Designing a minibinder against NfuA

The target is the 4Fe-4S-binding domain of the Fe-S cluster biogenesis protein NfuA from Gammaproteobacteria.

Target sequence: MAIPTRTKEIELLQLVAELERFYTEEELDEIEETDPDRAYELARAQALAEQYGLEPGQQPATDEDLTIDHERVKAALEEAAQLLRGDGGDLELVDIDGSRVRVRMLGACSGCPSSTMDLKTIVERKVKQRVPGISEVVNTI

Starting minibinder: RRRSRAKRRVIPLIDLLEEAVDNHHNEERFERLMRAVERRVKEIDDPELARYLTERAQEIYERFRRRA

Structure prediction before any mutation:
């Protein structure tokens, strides 16, 4: 009995980097006859490449970039924004550049001398808690 | 062979659904994966296998909703 092993996206994306090309279903059938685990790993790598729009052999920019799910960042920022709204502030996402998240602080939090401290203690902490691959959150003026 | 191909085409997507539940509440990505599973399951000409794989995906979906 094989116990299913849950593979993190990082480890699975490394299989895309090792993939020589996309294999057809007929080719995978042939591989499966002699090495069924290999055929399954190739199928996993191809499915993952399709989901991320990667080509065979394409190396991710960094492991941190590939673990950064932009939708997770957006959700964490919405949670942080709700905390800021309690104090009359707000924020919006400008972009995500690798492991760096650029935001714009709005409302009572904008232009304040202590806004950098609030960014670090409230927003960055929340984002790193939800998305550990993020290295920093910066305010874009 | 056709059953093995059917499993090979669907099970990797089901594994990605499991990963999405365990790591994050990302509804849009989850829905894309579910639609991909549904499309590939329709290509299966074994109704018991198609039902089994559909039920596995549905169970994962229920867990995703509970964690939201």
């Amino acid at each position: 009995m094989a116990i299913p092993t849950r593979t993190k996206e990082i480890e699975l994306l490394q299989l895309v980097a090792e993939l020589e090309r996309f294999y057809t279903e007929e080719e995978l059938d042939e591989i499966e006859e002699t090495d069924p685990d290999r055929a399954y790993e190739l199928a996993r790598a191809q499915a993952l490449a399709e989901q991320y729009g990667l080509e065979p052999g394409q190396q991710p920019a960094t492991d941190e970039d590939l673990t950064i799910d932009h939708e997770r960042v957006k959700a964490a920022l919405e949670e942080a924004a709700q905390l800021l709204r309690g104090d009359g502030g707000d924020l919006e996402l400008v972009d995500i550049d690798g492991s760096r998240v650029r935001v714009r602080m709005l409302g009572a939090c904008s232009g304040c001398p202590s806004s950098t401290m609030d960014l670090k203690t409230i927003v960055e902490r929340k984002v790193k808690q939800r998305v550990p691959g993020i290295s920093e959150v910066v305010n874009t003026i | 062979r056709r059953r093995s191909r059917a499993k090979r085409r669907v099970i990797p997507l089901i594994d990605l659904l499991e990963e999405a539940v365990d790591n994050h509440h990302n509804e849009e990505r989850f829905e894309r994966l579910m639609r991909a599973v549904e499309r590939r399951v329709k290509e299966i000409d074994d109704p018991e296998l198609a039902r089994y794989l559909t039920e596995r995906a549905q169970e994962i979906y229920e867990r995703f909703r509970r964690r939201a």

All structures and effects on binding described here come from computation, with nothing measured by experiment.

What happens when Asp15, in the binder's first helix, is changed to Ser?

Prediction: The edit is disfavored by the calculation. Asp15 forms a salt bridge with target Arg44, and the variant cannot be placed reliably on the target. The lost charge may matter in this setting, but that is an inference. The starting design remains the running best.

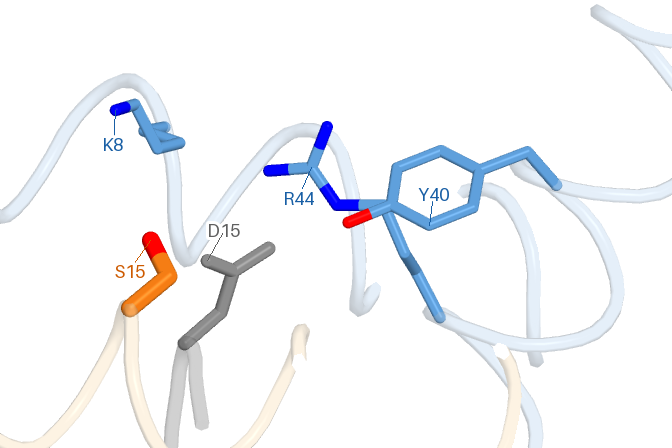
Asp15 to Ser near target Lys8, Tyr40 and Arg44, with the old side chain gray, the new one orange and target residues blue. In every panel, a dashed line is a polar contact in that particular model; the text follows the consensus of the predictions, so the two can differ.

How does the binder fare with Arg5 to Asn, Asn26 to Gly and Arg32 to Tyr?

Prediction: This variant is inferior by the score and is dropped. Arg5 lies against target Glu25 and pairs with Asp29, while the other two positions have no consistent contacts. With no dependable pose for the variant, the lost positive charge is only a suspect.

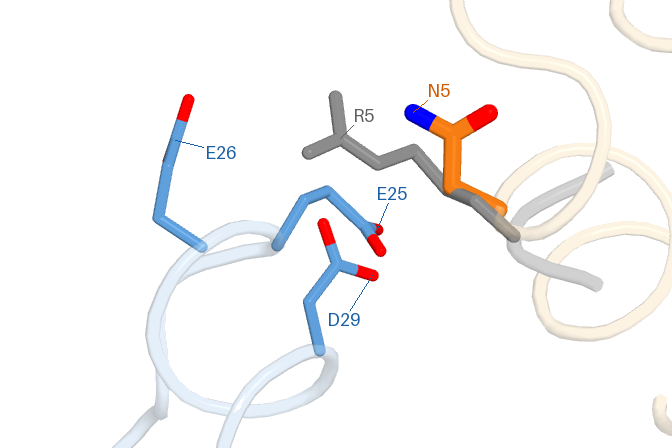
Arg5 to Asn, overlaid on the earlier pose, beside target Glu25, Glu26 and Asp29.

What about Ser4 to Arg, early in the binder's first helix?

Prediction: The score is essentially unchanged, so Ser4 stays. Its hydrogen bond to target Glu32 gives way to simple packing, without a salt bridge. The pose also shifts, separating binder Asp15 from target Arg44.

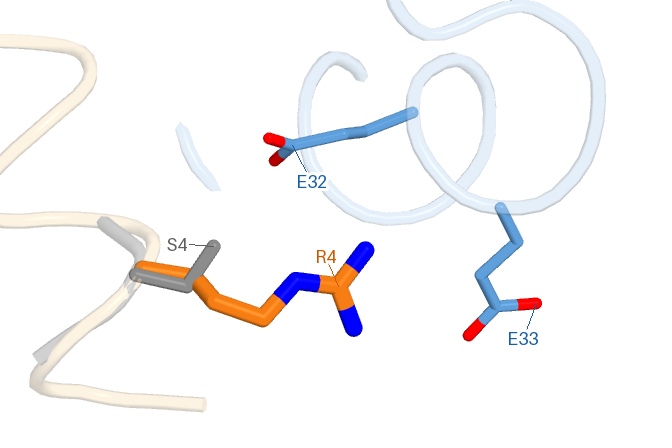
Ser4 to Arg near target Glu32 and Glu33.

What follows from combining Arg1 to Asn with Pro12 to Ala in the binder?

Prediction: The pair is predicted to diminish binding and is discarded. Arg1 contacts target Asp29 and forms a salt bridge with Glu33, while Pro12 rests on target Ala43 and Arg44. The variant's placement is uncertain, and either edit could be responsible.

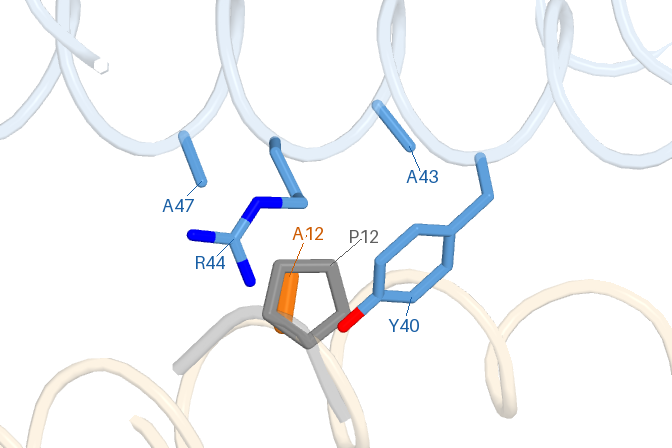
Pro12 to Ala, overlaid on the earlier pose, near target Tyr40, Ala43, Arg44 and Ala47.

And Arg1 to Asn alone, at the binder's tip?

Prediction: The calculation shows no real preference, and the edit is not kept. Asn1 hydrogen-bonds to target Asp29 but lacks the Glu33 salt bridge, and a shifted pose parts binder Arg9 from target Glu25. This tolerance points to Pro12 to Ala as the likelier problem in the previous pair.

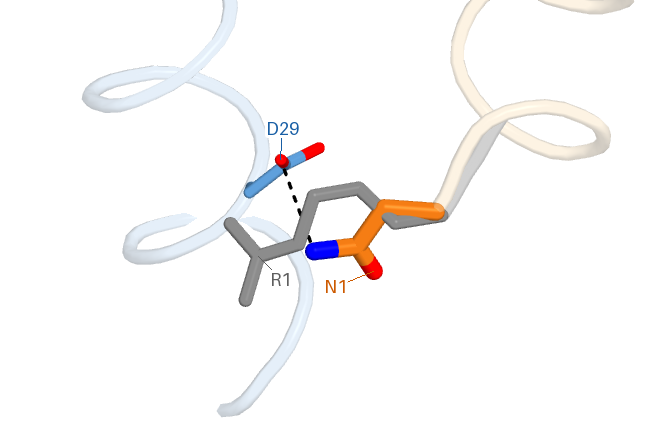
Arg1 to Asn beside target Asp29.

How does the binder's first helix respond to Pro12 to Val?

Prediction: Val is disfavored by the calculation, so Pro12 stays. Proline's packing on target Ala43 and Arg44 gives way to an uncertain pose. Since Ala and Val are also small and nonpolar, the ring's shape or its effect on the helix may be what counts.

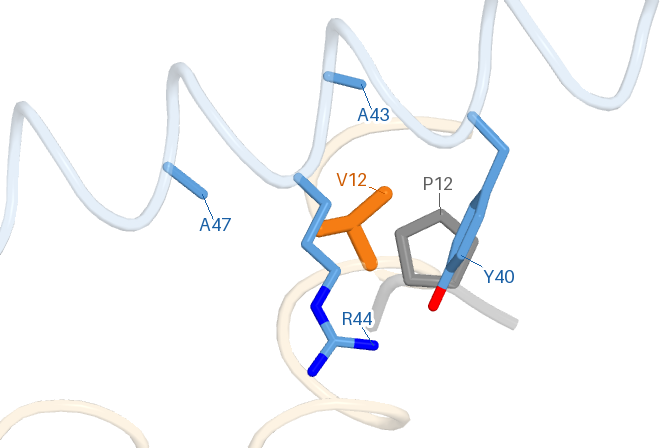
Pro12 to Val near target Tyr40, Ala43, Arg44 and Ala47.

What does the neighboring binder edit Ile11 to Asn do?

Prediction: The score holds about level, and the starting design stands. Ile11 has no lasting target contact, whereas Asn11 meets target Tyr40. The pose moves and binder Asp15 loses its salt bridge to target Arg44, perhaps offsetting that gain.

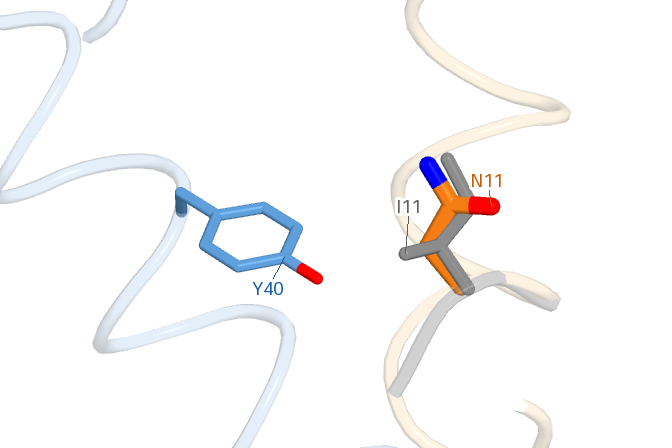
Ile11 to Asn beside target Tyr40.

What is the effect of Arg29 to Thr, in the binder's second helix?

Prediction: The edit is predicted to boost binding, and this variant becomes the running best. Arg29 has a salt bridge to target Glu9 and a hydrogen bond to Tyr52, while Thr only grazes them. The binder resettles, losing the Asp15 salt bridge but bringing Leu16 against target Arg44, and Asn23 and His25 against target Lys8. The shorter side chain may allow a better overall fit.

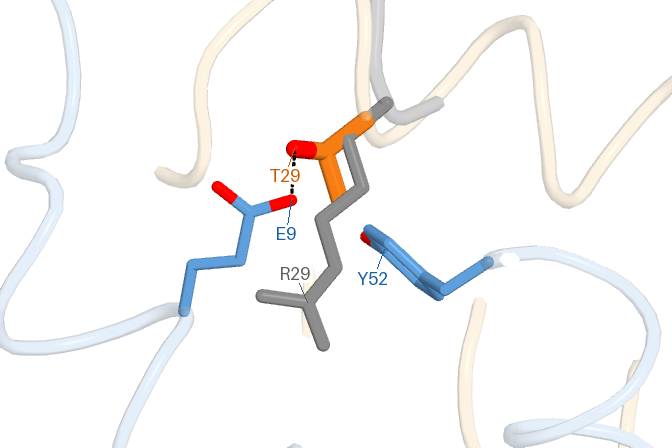
Arg29 to Thr near target Glu9 and Tyr52.

How do the binder edits Leu13 to Ile, Asn23 to His and Arg32 to Lys fare together?

Prediction: They are strongly disfavored by the calculation and are dropped. In the running best, Leu13 sits on target Ala47, Asn23 makes a backbone hydrogen bond with target Lys8, and Arg32 contacts target Gln51 and Tyr52. The variant has no trustworthy pose, so the contacts cannot assign blame.

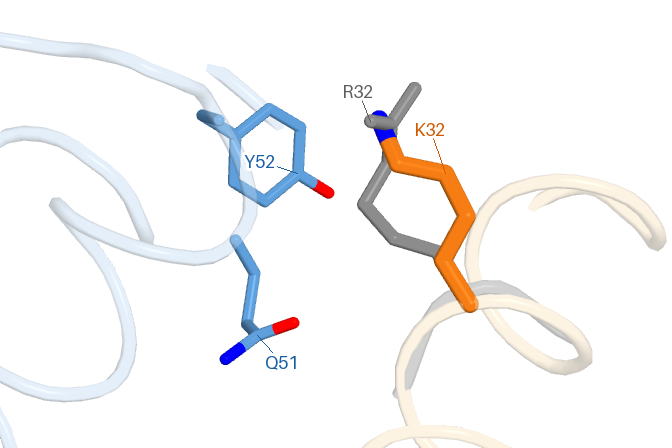
Arg32 to Lys, overlaid on the earlier pose, near target Gln51 and Tyr52.

What about His24 to Gly and His25 to Phe, in the loop between the binder's helices?

Prediction: This variant is superior by the score and takes over as the running best. Position 24 only skims the target either way. Phe25 keeps histidine's packing on target Lys8 and Leu12 and adds Glu9, though binder Asn23 loses its hydrogen bond. A nonpolar ring plausibly suits the leucine and the carbon stems of its neighbors, but Gly24 may also help the loop turn.

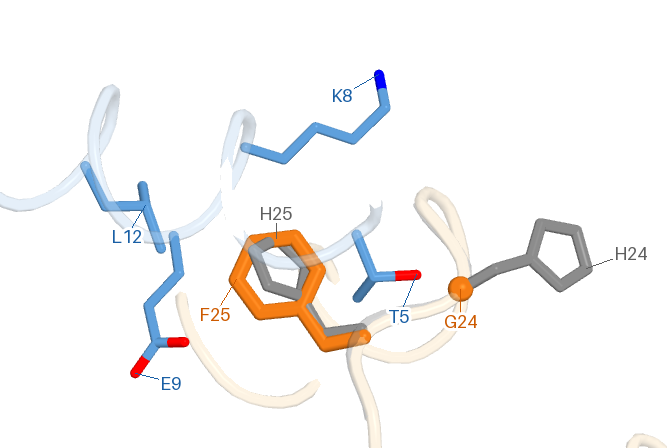
His25 to Phe and His24 to Gly near target Thr5, Lys8, Glu9 and Leu12.

What happens with Arg8 to His, Leu16 to Val and Glu19 to Arg, all in the binder's first helix?

Prediction: Binding is predicted to diminish sharply, and none is kept. Arg8 forms salt bridges with target Glu25, Asp29 and Glu32, Leu16 packs against target Leu12, Arg44 and Leu48, and Glu19 pairs with target Arg44. No convincing pose emerges. Lost charge, reduced bulk and repulsion from Arg44 could all contribute.

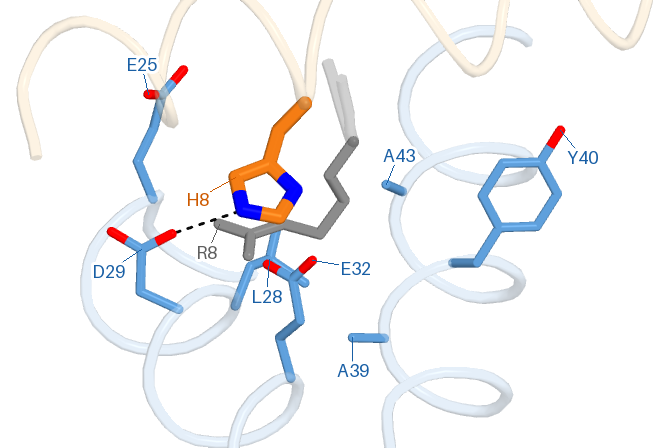
Arg8 to His among target Glu25, Leu28, Asp29, Glu32, Ala39, Tyr40 and Ala43.

How does the binder take Leu16 to Gln alone?

Prediction: The variant is far inferior by the score and is set aside. Gln still reaches target Leu12 and Leu48 but loses Arg44, and new contacts elsewhere do not compensate. Burying a polar amide against leucines is probably costly.

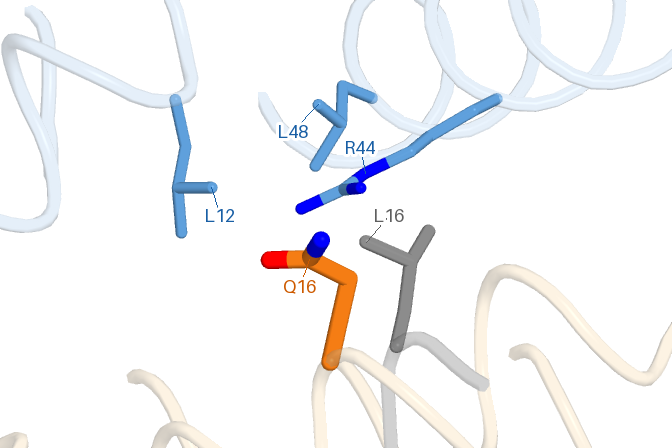
Leu16 to Gln near target Leu12, Arg44 and Leu48.

What does Arg32 to Met do in the binder's second helix?

Prediction: The calculation favors Met, which is carried into a new running best. It keeps the packing on target Gln51 and Tyr52 while giving up a hydrogen bond to the Gln51 backbone. A flexible, uncharged chain seems to suit this spot, even though binder Arg39 now approaches the like-charged target Arg100.

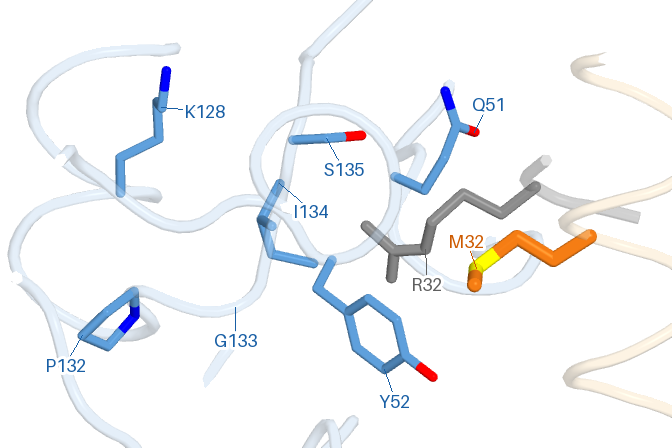
Arg32 to Met with target residues including Gln51 and Tyr52.

What is the result of Arg8 to Lys in the binder?

Prediction: The edit is predicted to diminish binding greatly, so Arg8 stays. Besides its salt bridges, Arg8 hydrogen-bonds to the backbone of target Glu25 and lies against Leu28, Ala39 and Ala43. The Lys variant finds no reliable pose despite keeping the charge, which suggests a need for arginine's broad guanidinium group and its several hydrogen-bond donors.

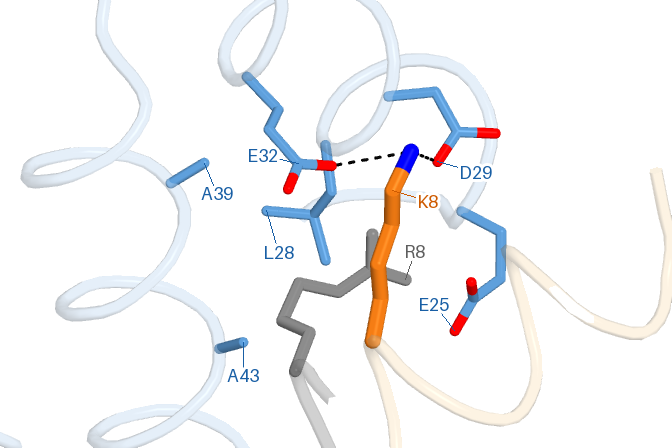
Arg8 to Lys among target Glu25, Leu28, Asp29, Glu32, Ala39 and Ala43.

How about Ser4 to Leu, Arg8 to Glu and Pro12 to Lys, along one face of the binder's first helix?

Prediction: The calculation heavily disfavors this set, and it is discarded. Ser4's hydrogen bond to target Glu32, Arg8's network and Pro12's packing give way to an unresolved pose. Glu8 would face acidic target residues and Lys12 would sit near target Arg44, so repulsion is plausible, though no edit is isolated.

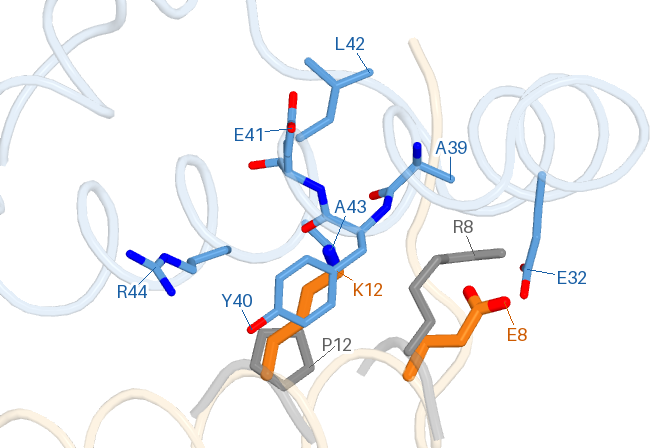
Arg8 to Glu and Pro12 to Lys, overlaid on the earlier pose, near target residues including Glu32, Tyr40, Ala43 and Arg44.

What comes of Arg1 to Ser, Asp15 to Ser and Leu16 to Phe in the binder?

Prediction: Together they are predicted to boost binding, and all enter the running best. Position 1 is clear of the target before and after. Ser15 hydrogen-bonds to target Arg44, where Asp15 had come to bond with Tyr40. Phe16 retains leucine's contacts and also reaches target Leu15, while binder Thr29 gains a hydrogen bond to target Arg6. Fuller nonpolar packing may help, but the credit cannot be divided. Ser15 was disfavored in the starting design, so its surroundings appear to matter.

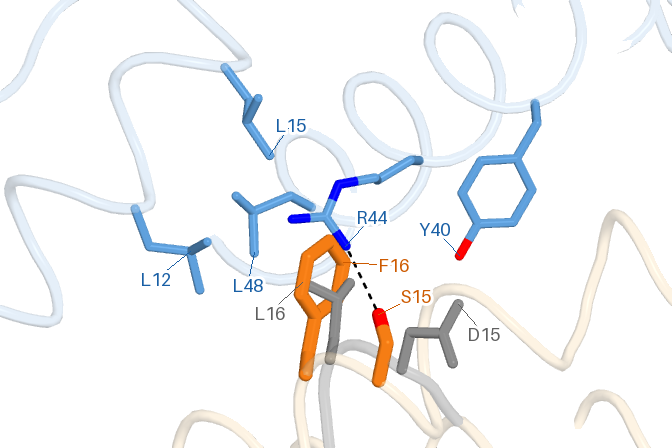
Leu16 to Phe and Asp15 to Ser near target Leu12, Leu15, Tyr40, Arg44 and Leu48.

How does the binder fare with Phe16 to Tyr, Thr29 to Asp and Arg35 to Asn?

Prediction: This variant is markedly inferior by the score and is not kept. In a shifted pose, Tyr16 meets target Tyr52 but loses Leu15 and Arg44. Asp29 lacks threonine's hydrogen bonds to target Arg6 and Glu9, and Asn35 lacks the salt bridge to target Asp97. A hydroxyl among leucines or an acid near Glu9 could each be costly.

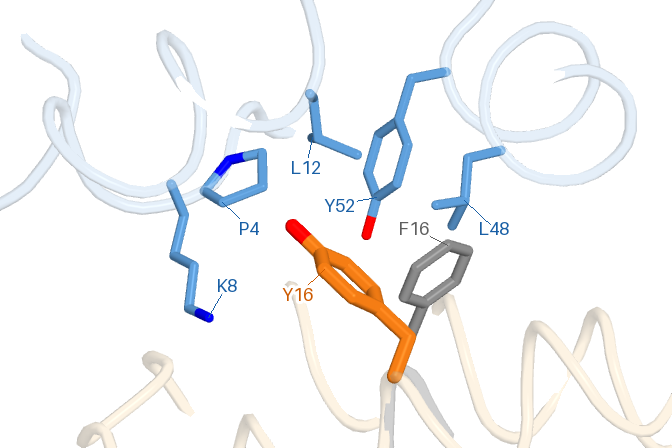
Phe16 to Tyr near target Pro4, Lys8, Leu12, Leu48 and Tyr52.

What about Arg35 to His alone, in the binder's second helix?

Prediction: The calculation is roughly indifferent, and Arg35 stays. His makes no lasting target contact, and both this position and binder Arg39 lose their salt bridges to target Asp97. Those pairings appear dispensable, which hints that the previous variant suffered mainly at position 16 or 29.

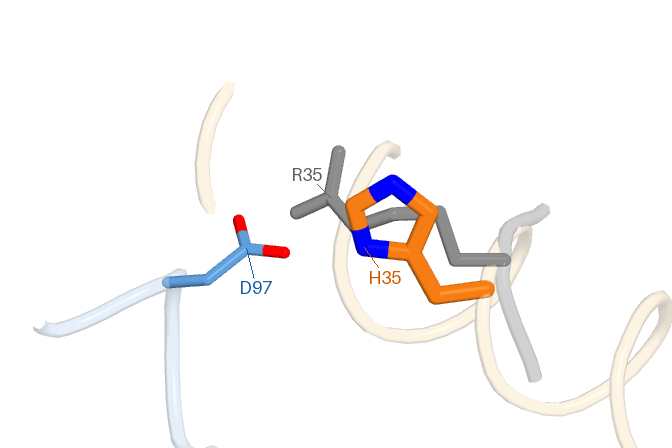
Arg35 to His near target Asp97.

The overall best design carries Arg1 to Ser, Asp15 to Ser, Leu16 to Phe, His24 to Gly, His25 to Phe, Arg29 to Thr and Arg32 to Met. It is far superior to the start by the score, and its interface is modelled with confidence.

Final minibinder: SRRSRAKRRVIPLISFLEEAVDNGFNEETFEMLMRAVERRVKEIDDPELARYLTERAQEIYERFRRRA

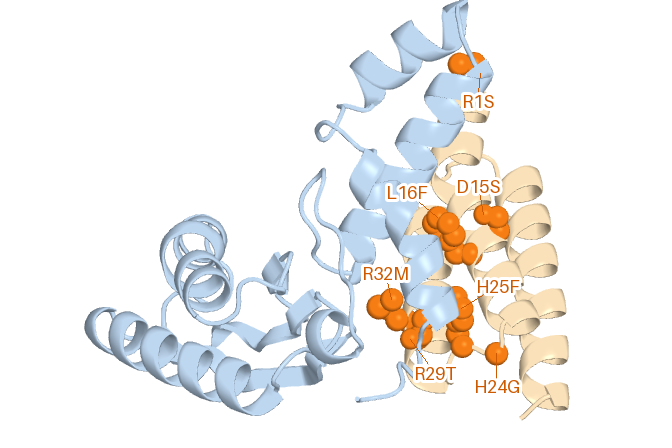
The final complex, with the target pale blue, the binder pale orange and side chains that differ from the start as orange spheres.

Against this target, the predictions favor arginine at binder position 8, set among target Glu25, Asp29 and Glu32, with Ser4, Arg5 and Arg9 meeting the same acidic patch. They favor proline at 12, against target Tyr40 and Arg44, and a large nonpolar side chain at 16, among target Leu12, Leu15 and Leu48. Phe fits at both 16 and 25, where it also covers target Leu12, although each arrived with other edits. In the second helix, the calculation prefers small, polar Thr29 near target Arg6 and Glu9, and uncharged Met32 against target Gln51 and Tyr52.

Binder positions 1 and 35 look forgiving, and extra salt bridges do not reliably improve the score. The predictions argue against replacing Arg8, even with lysine, against exchanging Pro12, and against putting a polar side chain at position 16.